# Reading the interface of a minibinder for an AP complex sigma subunit

The target, AP complex subunit sigma from Sarcocystidae: MIRFVLLLNRQGKTRLSRWYEGGLSDQEKWKVESGIHAAVLQRQRRWANILDFRSYHLVYRQYAGLVFVVCIDSTENDLAVYEGIQLFVELLDKYFGTVCELDIIFHVDKVYFLLDQFIQAGEIVQTSPKLIVSRAKRLDGLD

The starting design, an 86-residue minibinder: NKEEKERLIKRMIKNYNLSQKVFEKGKADEDLVEAVINYIYEVSEDEEILEEADKAYEEPEPKDALAKALKILAKAIPKKIKELKQ

Backbone model:
């Protein structure tokens, strides 16, 4: 399963955090996230996009000044998650038009909605960006 | 293509206007400052603009940093629009 998803900015600050596993307090999650920030930001761009940090197996990709980090367990496929990050970025790009950090800051609730259409209970449940964006835009019309 | 360029132009202007509106309400914070400066890096490759953005980030007060960052972004966007129309 996917254990959690993080979205980091250039400075390593968390702009989005969704945890699918339970049992950690907010303080414990924040400490884990802070350690991951440091570990991922120190890496060279030419290095593999897979990292073991303590007990966490991480798959990450950098897009336009944002770093998408996904933590998985041993039952999950690295390549499937690596491509899953690409699909989620395509989803954000289709909705926002070349997504940037400002879009996350101004529309954080919408970004969480889009993520929750894509991943539910630690599983990728929808792989069609068009379908998810259509759902989101219909809700915008009701707002 | 042409439609994607027009959409990008509208979005740059929208993001600037939203950021400016927050600044005018006196609600500048470190998160918005960082995001605007990061957006300058996404919009521009001009070394002088990027150097100005780095200096704006060094301002100790978020409101002063944001004011500088918005002025820099206001310079960067027209240059990017010109590039997109070429």

The site has two main parts. One runs from target Asp93 to His107 and offers exposed backbone, acidic Glu101 and Asp103, and hydrophobic Leu102 and Phe106. The other is a polar, positively charged stretch from target Asn9 to Arg15. Binder helix 1 lies along the first part, while helix 2 spans both.

All structures and binding effects here are computed predictions, not measurements. Each trial modifies the best design so far, called the reference, and is compared with it.

## Trial 1

Problem: What follows from leucine in place of binder Tyr39, in helix 2?

Solution: Predicted affinity falls. Tyr39 rests against target Cys100 and Leu102, and with leucine the binder cannot be placed reliably. A smaller, branched side chain probably covers this patch less well than the ring.

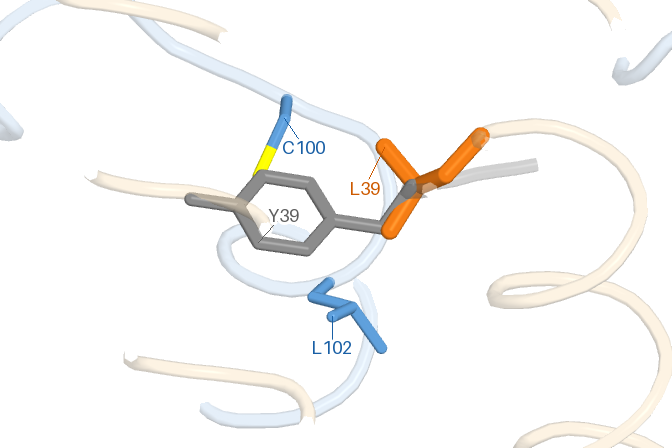
Leucine (orange) in place of binder Tyr39 (gray), with target Cys100 and Leu102 (blue). In every panel, a dashed line is a polar contact in that particular model; some don't hold up in repeat predictions, and the text doesn't count them.

## Trial 2

Problem: How does the binder fare with leucine in place of Glu34 and isoleucine in place of Val36, both in helix 2?

Solution: It comes out behind in the prediction, without a dependable pose. Glu34 hydrogen-bonds to target Asn9 and forms salt bridges with target Lys13 and Arg15, which leucine cannot do. Val36 only grazes target Leu102, but either substitution could be responsible.

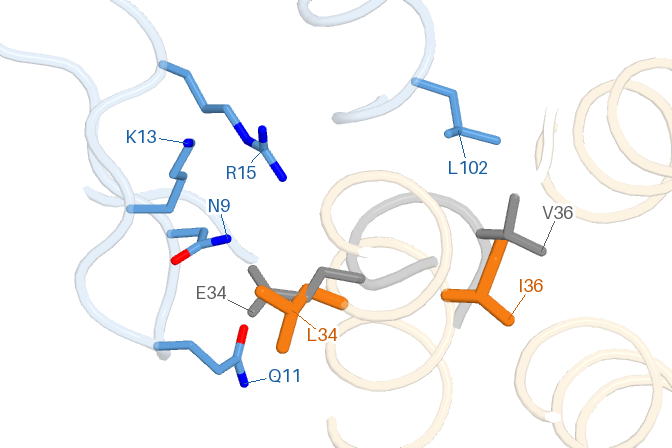
Leucine and isoleucine in place of binder Glu34 and Val36, with target Asn9, Lys13, Arg15 and Leu102.

## Trial 3

Problem: What about aspartate in place of binder Asn15 (helix 1), with threonine in place of Ala35 (helix 2)?

Solution: Predicted affinity is lower, and the pose is uncertain. Both original residues touch target Leu102, and Ala35 also meets target Glu101. Aspartate may be repelled by this acidic region, or threonine may crowd it.

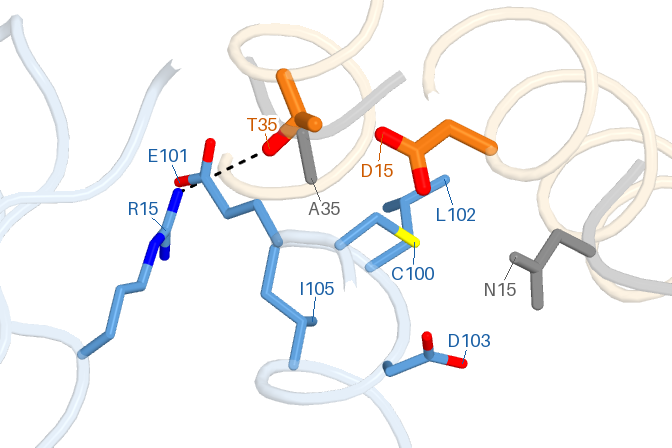
Aspartate and threonine in place of binder Asn15 and Ala35, with target Glu101, Leu102 and Asp103.

## Trial 4

Problem: What does lysine in place of binder Glu34 do?

Solution: Predicted affinity falls, and no reliable pose emerges. Glutamate pairs with target Lys13 and Arg15, so reversing its charge probably turns attraction into repulsion.

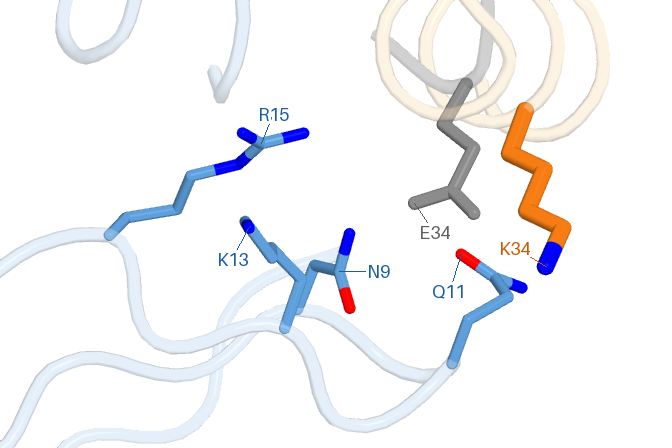
Lysine in place of binder Glu34, with target Asn9, Gln11, Lys13 and Arg15.

## Trial 5

Problem: What happens with asparagine in place of binder Arg11, in helix 1?

Solution: Predicted affinity rises, and this design becomes the reference. Arginine hydrogen-bonds to the backbone of target Phe96 and forms a salt bridge with target Asp103. Asparagine only brushes these residues, while binder Lys14 takes over the salt bridge. That may compensate, but the contacts do not fully explain the gain.

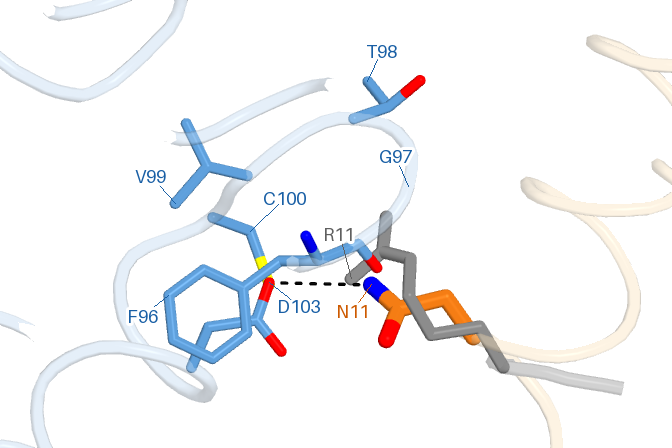
Asparagine in place of binder Arg11, with target Phe96, Gly97, Thr98 and Asp103.

## Trial 6

Problem: Binder helix 1 takes glutamine in place of Asn15 and isoleucine in place of Leu18. What results?

Solution: The pair comes out behind in the prediction. Gln15 keeps the contact with target Leu102, and Ile18 retains target Phe106 while adding Leu102. However, the binder shifts: its Arg7 gains a salt bridge with target Asp93, while its Glu34 loses target Asn9 and Gln11. Losses along helix 2 may outweigh the gains.

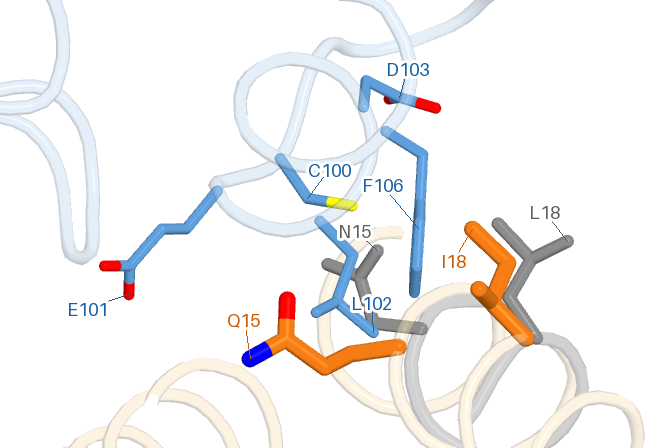
Glutamine and isoleucine in place of binder Asn15 and Leu18, with target Leu102 and Phe106, the old binder overlaid on the new pose.

## Trial 7

Problem: What comes of aspartate in place of Glu34 and arginine in place of Tyr41, in binder helix 2?

Solution: Predicted affinity falls sharply, leaving no trustworthy pose. Aspartate keeps the charge but may be too short to reach target Asn9, Lys13 and Arg15. Tyr41 lightly touches target Arg10, which could repel another arginine. The trial does not separate these effects.

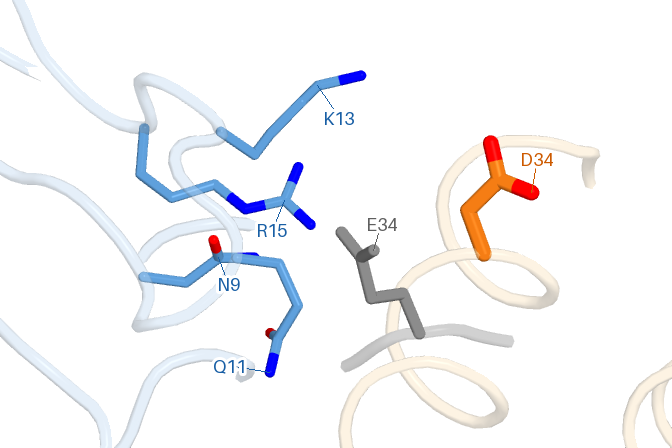
Aspartate in place of binder Glu34, with target Asn9, Gln11, Lys13 and Arg15.

## Trial 8

Problem: How does the binder respond to arginine in place of Asn11, with leucine in place of loop residue Lys27?

Solution: Predicted affinity is probably lower. Unlike the lightly touching asparagine, arginine bonds to the target backbone from Phe96 to Thr98 and pairs with target Asp103. Binder position 27 makes no lasting contact either way. The added contacts do not explain the result, though it agrees with trial 5.

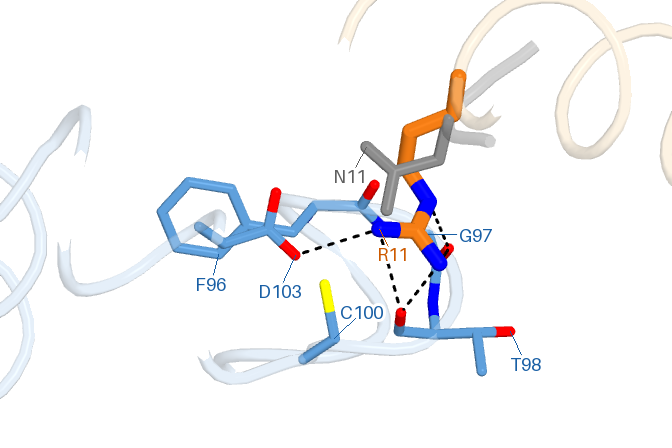
Arginine in place of binder Asn11, with target Phe96, Gly97, Thr98 and Asp103.

## Trial 9

Problem: What if the binder has histidine in place of Asn11 and serine in place of Ala35?

Solution: Predicted affinity falls. His11 gains a hydrogen bond to the backbone of target Val99, and Ser35 trades alanine's packing for one to target Glu101. The binder moves, its Asn15 leaving target Leu102 and its Leu18 leaving target Phe106. The new bonds may not repay that lost packing.

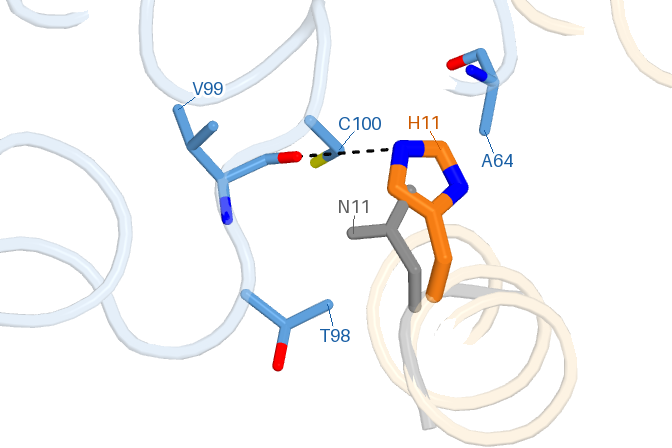
Histidine in place of binder Asn11, with target Ala64, Thr98, Val99 and Cys100, the old binder overlaid on the new pose.

## Trial 10

Problem: What about glutamine in place of binder Asn11, with asparagine in place of Asp31 in helix 2?

Solution: Predicted affinity is far lower, and the pose is unresolved. Asp31 forms a salt bridge with target Arg15 that a neutral amide cannot keep. This is a plausible cause, although lengthening the lightly engaged binder Asn11 may also matter.

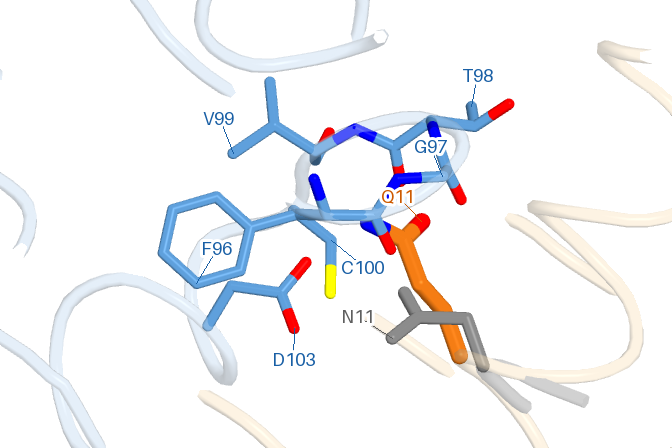
Glutamine in place of binder Asn11, overlaid on the earlier pose, with target Phe96, Gly97, Thr98 and Asp103.

## Trial 11

Problem: What follows from arginine in place of binder Asn15, with aspartate in place of Glu48 in helix 3?

Solution: The design comes out ahead in the prediction, and both substitutions enter the reference. Where asparagine touches target Leu102, arginine bonds to the target backbone at Gly97 and Thr98, lies against Cys100 and pairs with Asp103. Binder Asn11 gains a hydrogen bond to target Phe96, while binder Lys14 releases target Asp103 and binder Glu42 releases target Gly65. Binder position 48 has no persistent contact, so arginine's reach and charge are the likelier cause, though not tested alone.

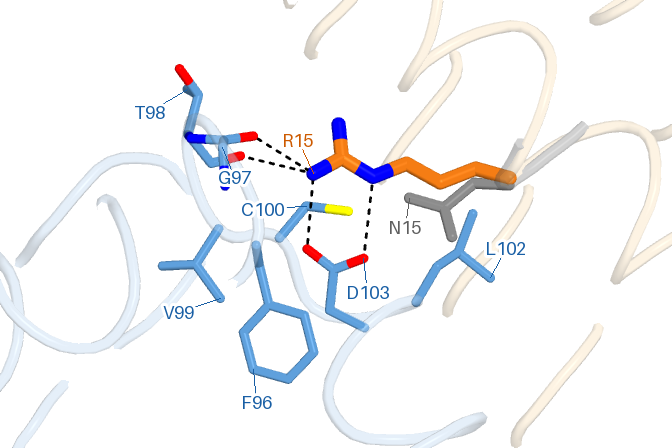
Arginine in place of binder Asn15, with target Gly97, Thr98, Cys100 and Asp103.

## Trial 12

Problem: What does alanine in place of binder Val36 do?

Solution: Predicted affinity falls steeply, with no convincing pose. Valine's glancing contact with target Leu102 hardly explains this. Its bulk may instead support the binder's own fold.

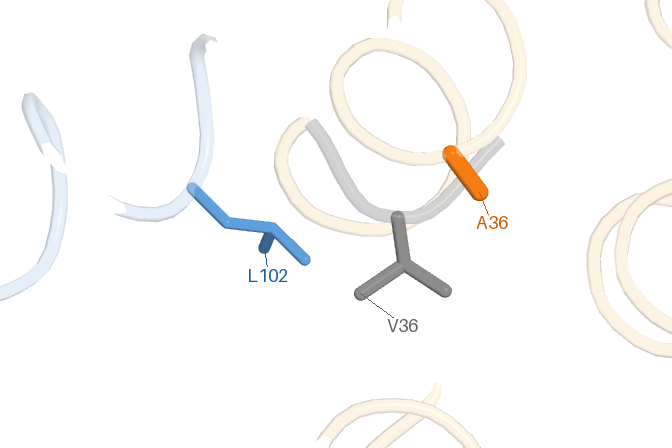
Alanine in place of binder Val36, with target Leu102.

## Trial 13

Problem: How does tyrosine in place of binder Asn38, in helix 2, fare?

Solution: It comes out far behind in the prediction. Tyrosine still lies against target Arg10 and adds Gly65, but loses asparagine's hydrogen bonds to target Gln11 and Glu101. Binder Glu34 also loses both salt bridges. Extra packing, including binder Val22 against target Phe106, apparently cannot replace this polar network.

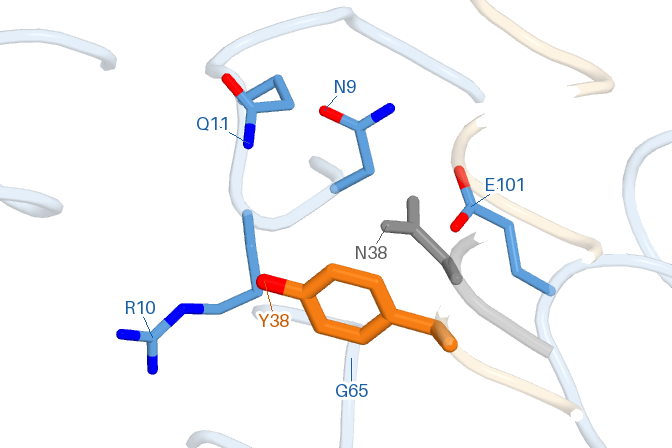
Tyrosine in place of binder Asn38, with target Arg10, Gln11, Gly65 and Glu101.

## Trial 14

Problem: What happens with serine in place of binder Ala35, on its own?

Solution: Predicted affinity is much lower, and the binder's placement is uncertain. Alanine's methyl group nestles against target Glu101 and Leu102, where burying a hydroxyl is probably costly.

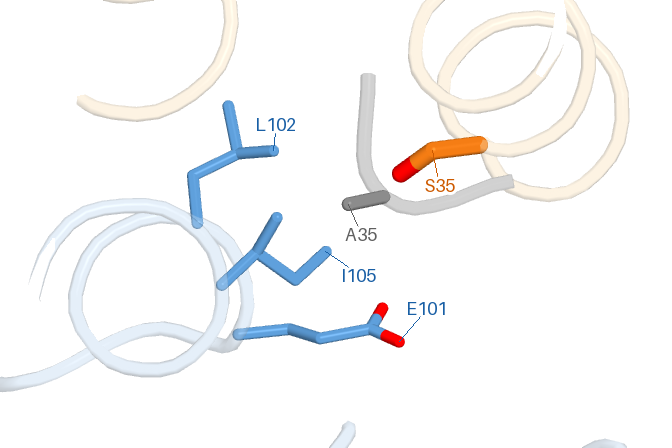
Serine in place of binder Ala35, with target Glu101, Leu102 and Ile105.

## Trial 15

Problem: What comes of isoleucine in place of binder Tyr39?

Solution: Predicted affinity falls a long way, without a reliable pose. As with leucine, being hydrophobic seems insufficient to replace the broad ring against target Cys100 and Leu102.

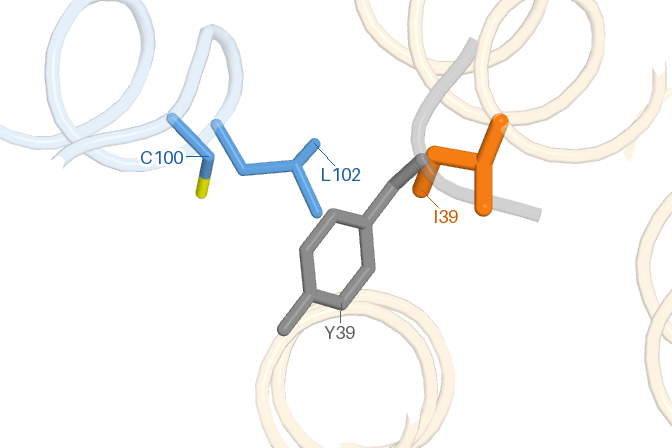
Isoleucine in place of binder Tyr39, with target Cys100 and Leu102.

## Trial 16

Problem: What about isoleucine in place of binder Ala35?

Solution: The variant comes out far behind in the prediction and has no clear pose. Isoleucine probably overfills the space beside target Glu101 and Leu102. Together with serine and threonine, it suggests a position that must be both small and nonpolar.

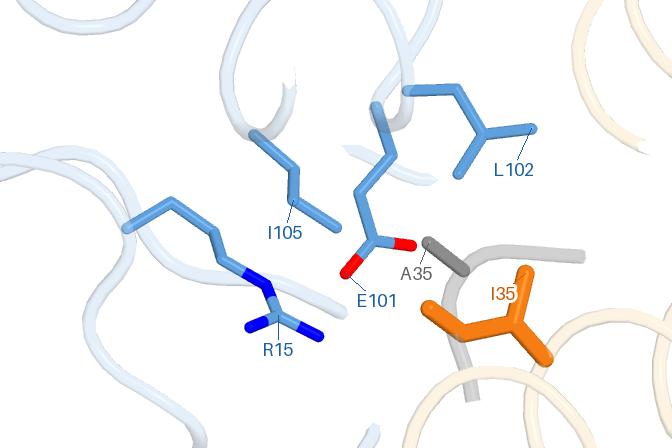
Isoleucine in place of binder Ala35, with target Arg15, Glu101, Leu102 and Ile105.

## Trial 17

Problem: What does alanine in place of binder Ser19, in helix 1, do?

Solution: Predicted affinity is higher, and the substitution is kept. Serine only skims target Leu102 and Phe106, whereas alanine settles against Phe106. Removing the hydroxyl likely suits this hydrophobic surface, and alanine may also steady the helix.

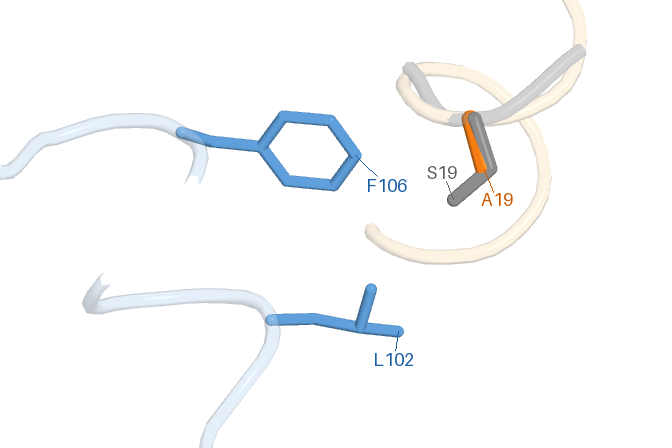
Alanine in place of binder Ser19, with target Leu102 and Phe106.

## The overall best design

The design from trial 17 comes out far ahead of the start in the prediction, with a confidently modelled interface. It carries asparagine in place of Arg11, arginine in place of Asn15, alanine in place of Ser19 and aspartate in place of Glu48.

Its sequence: NKEEKERLIKNMIKRYNLAQKVFEKGKADEDLVEAVINYIYEVSEDEDILEEADKAYEEPEPKDALAKALKILAKAIPKKIKELKQ

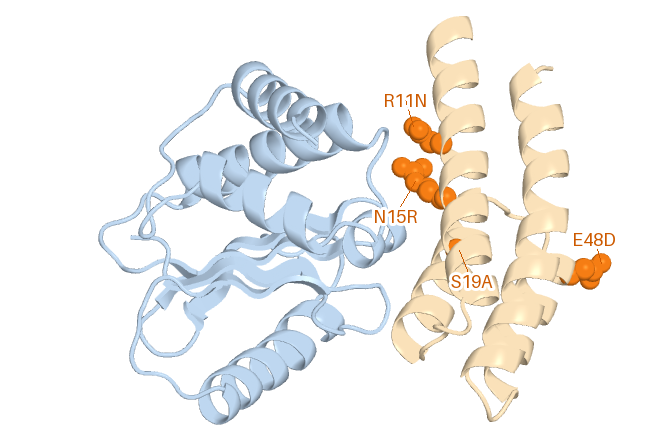
The final complex, with the target pale blue, the binder pale orange and side chains that differ from the start as orange spheres.

## What this target wants

On binder helix 1, the predictions favor a long, positive arginine at position 15 to reach the target's backbone and Asp103, alongside a short asparagine at 11. Nonpolar binder Leu18 and Ala19 cover target Phe106, joined by Leu32 from helix 2.

On binder helix 2, they favor acidic Asp31 and Glu34 facing target Arg15, and the amide of binder Asn38 linking target Gln11 and Glu101. Around target Leu102, they prefer the binder's small Ala35 and aromatic Tyr39, with Val36 retained.

They disfavor removing those negative charges, adding bulk or polarity at binder position 35, shrinking 36, placing a large ring at 38, or swapping the ring at 39 for a branched side chain. Added contacts appear to be a poor trade when they shift the binder away from these partners.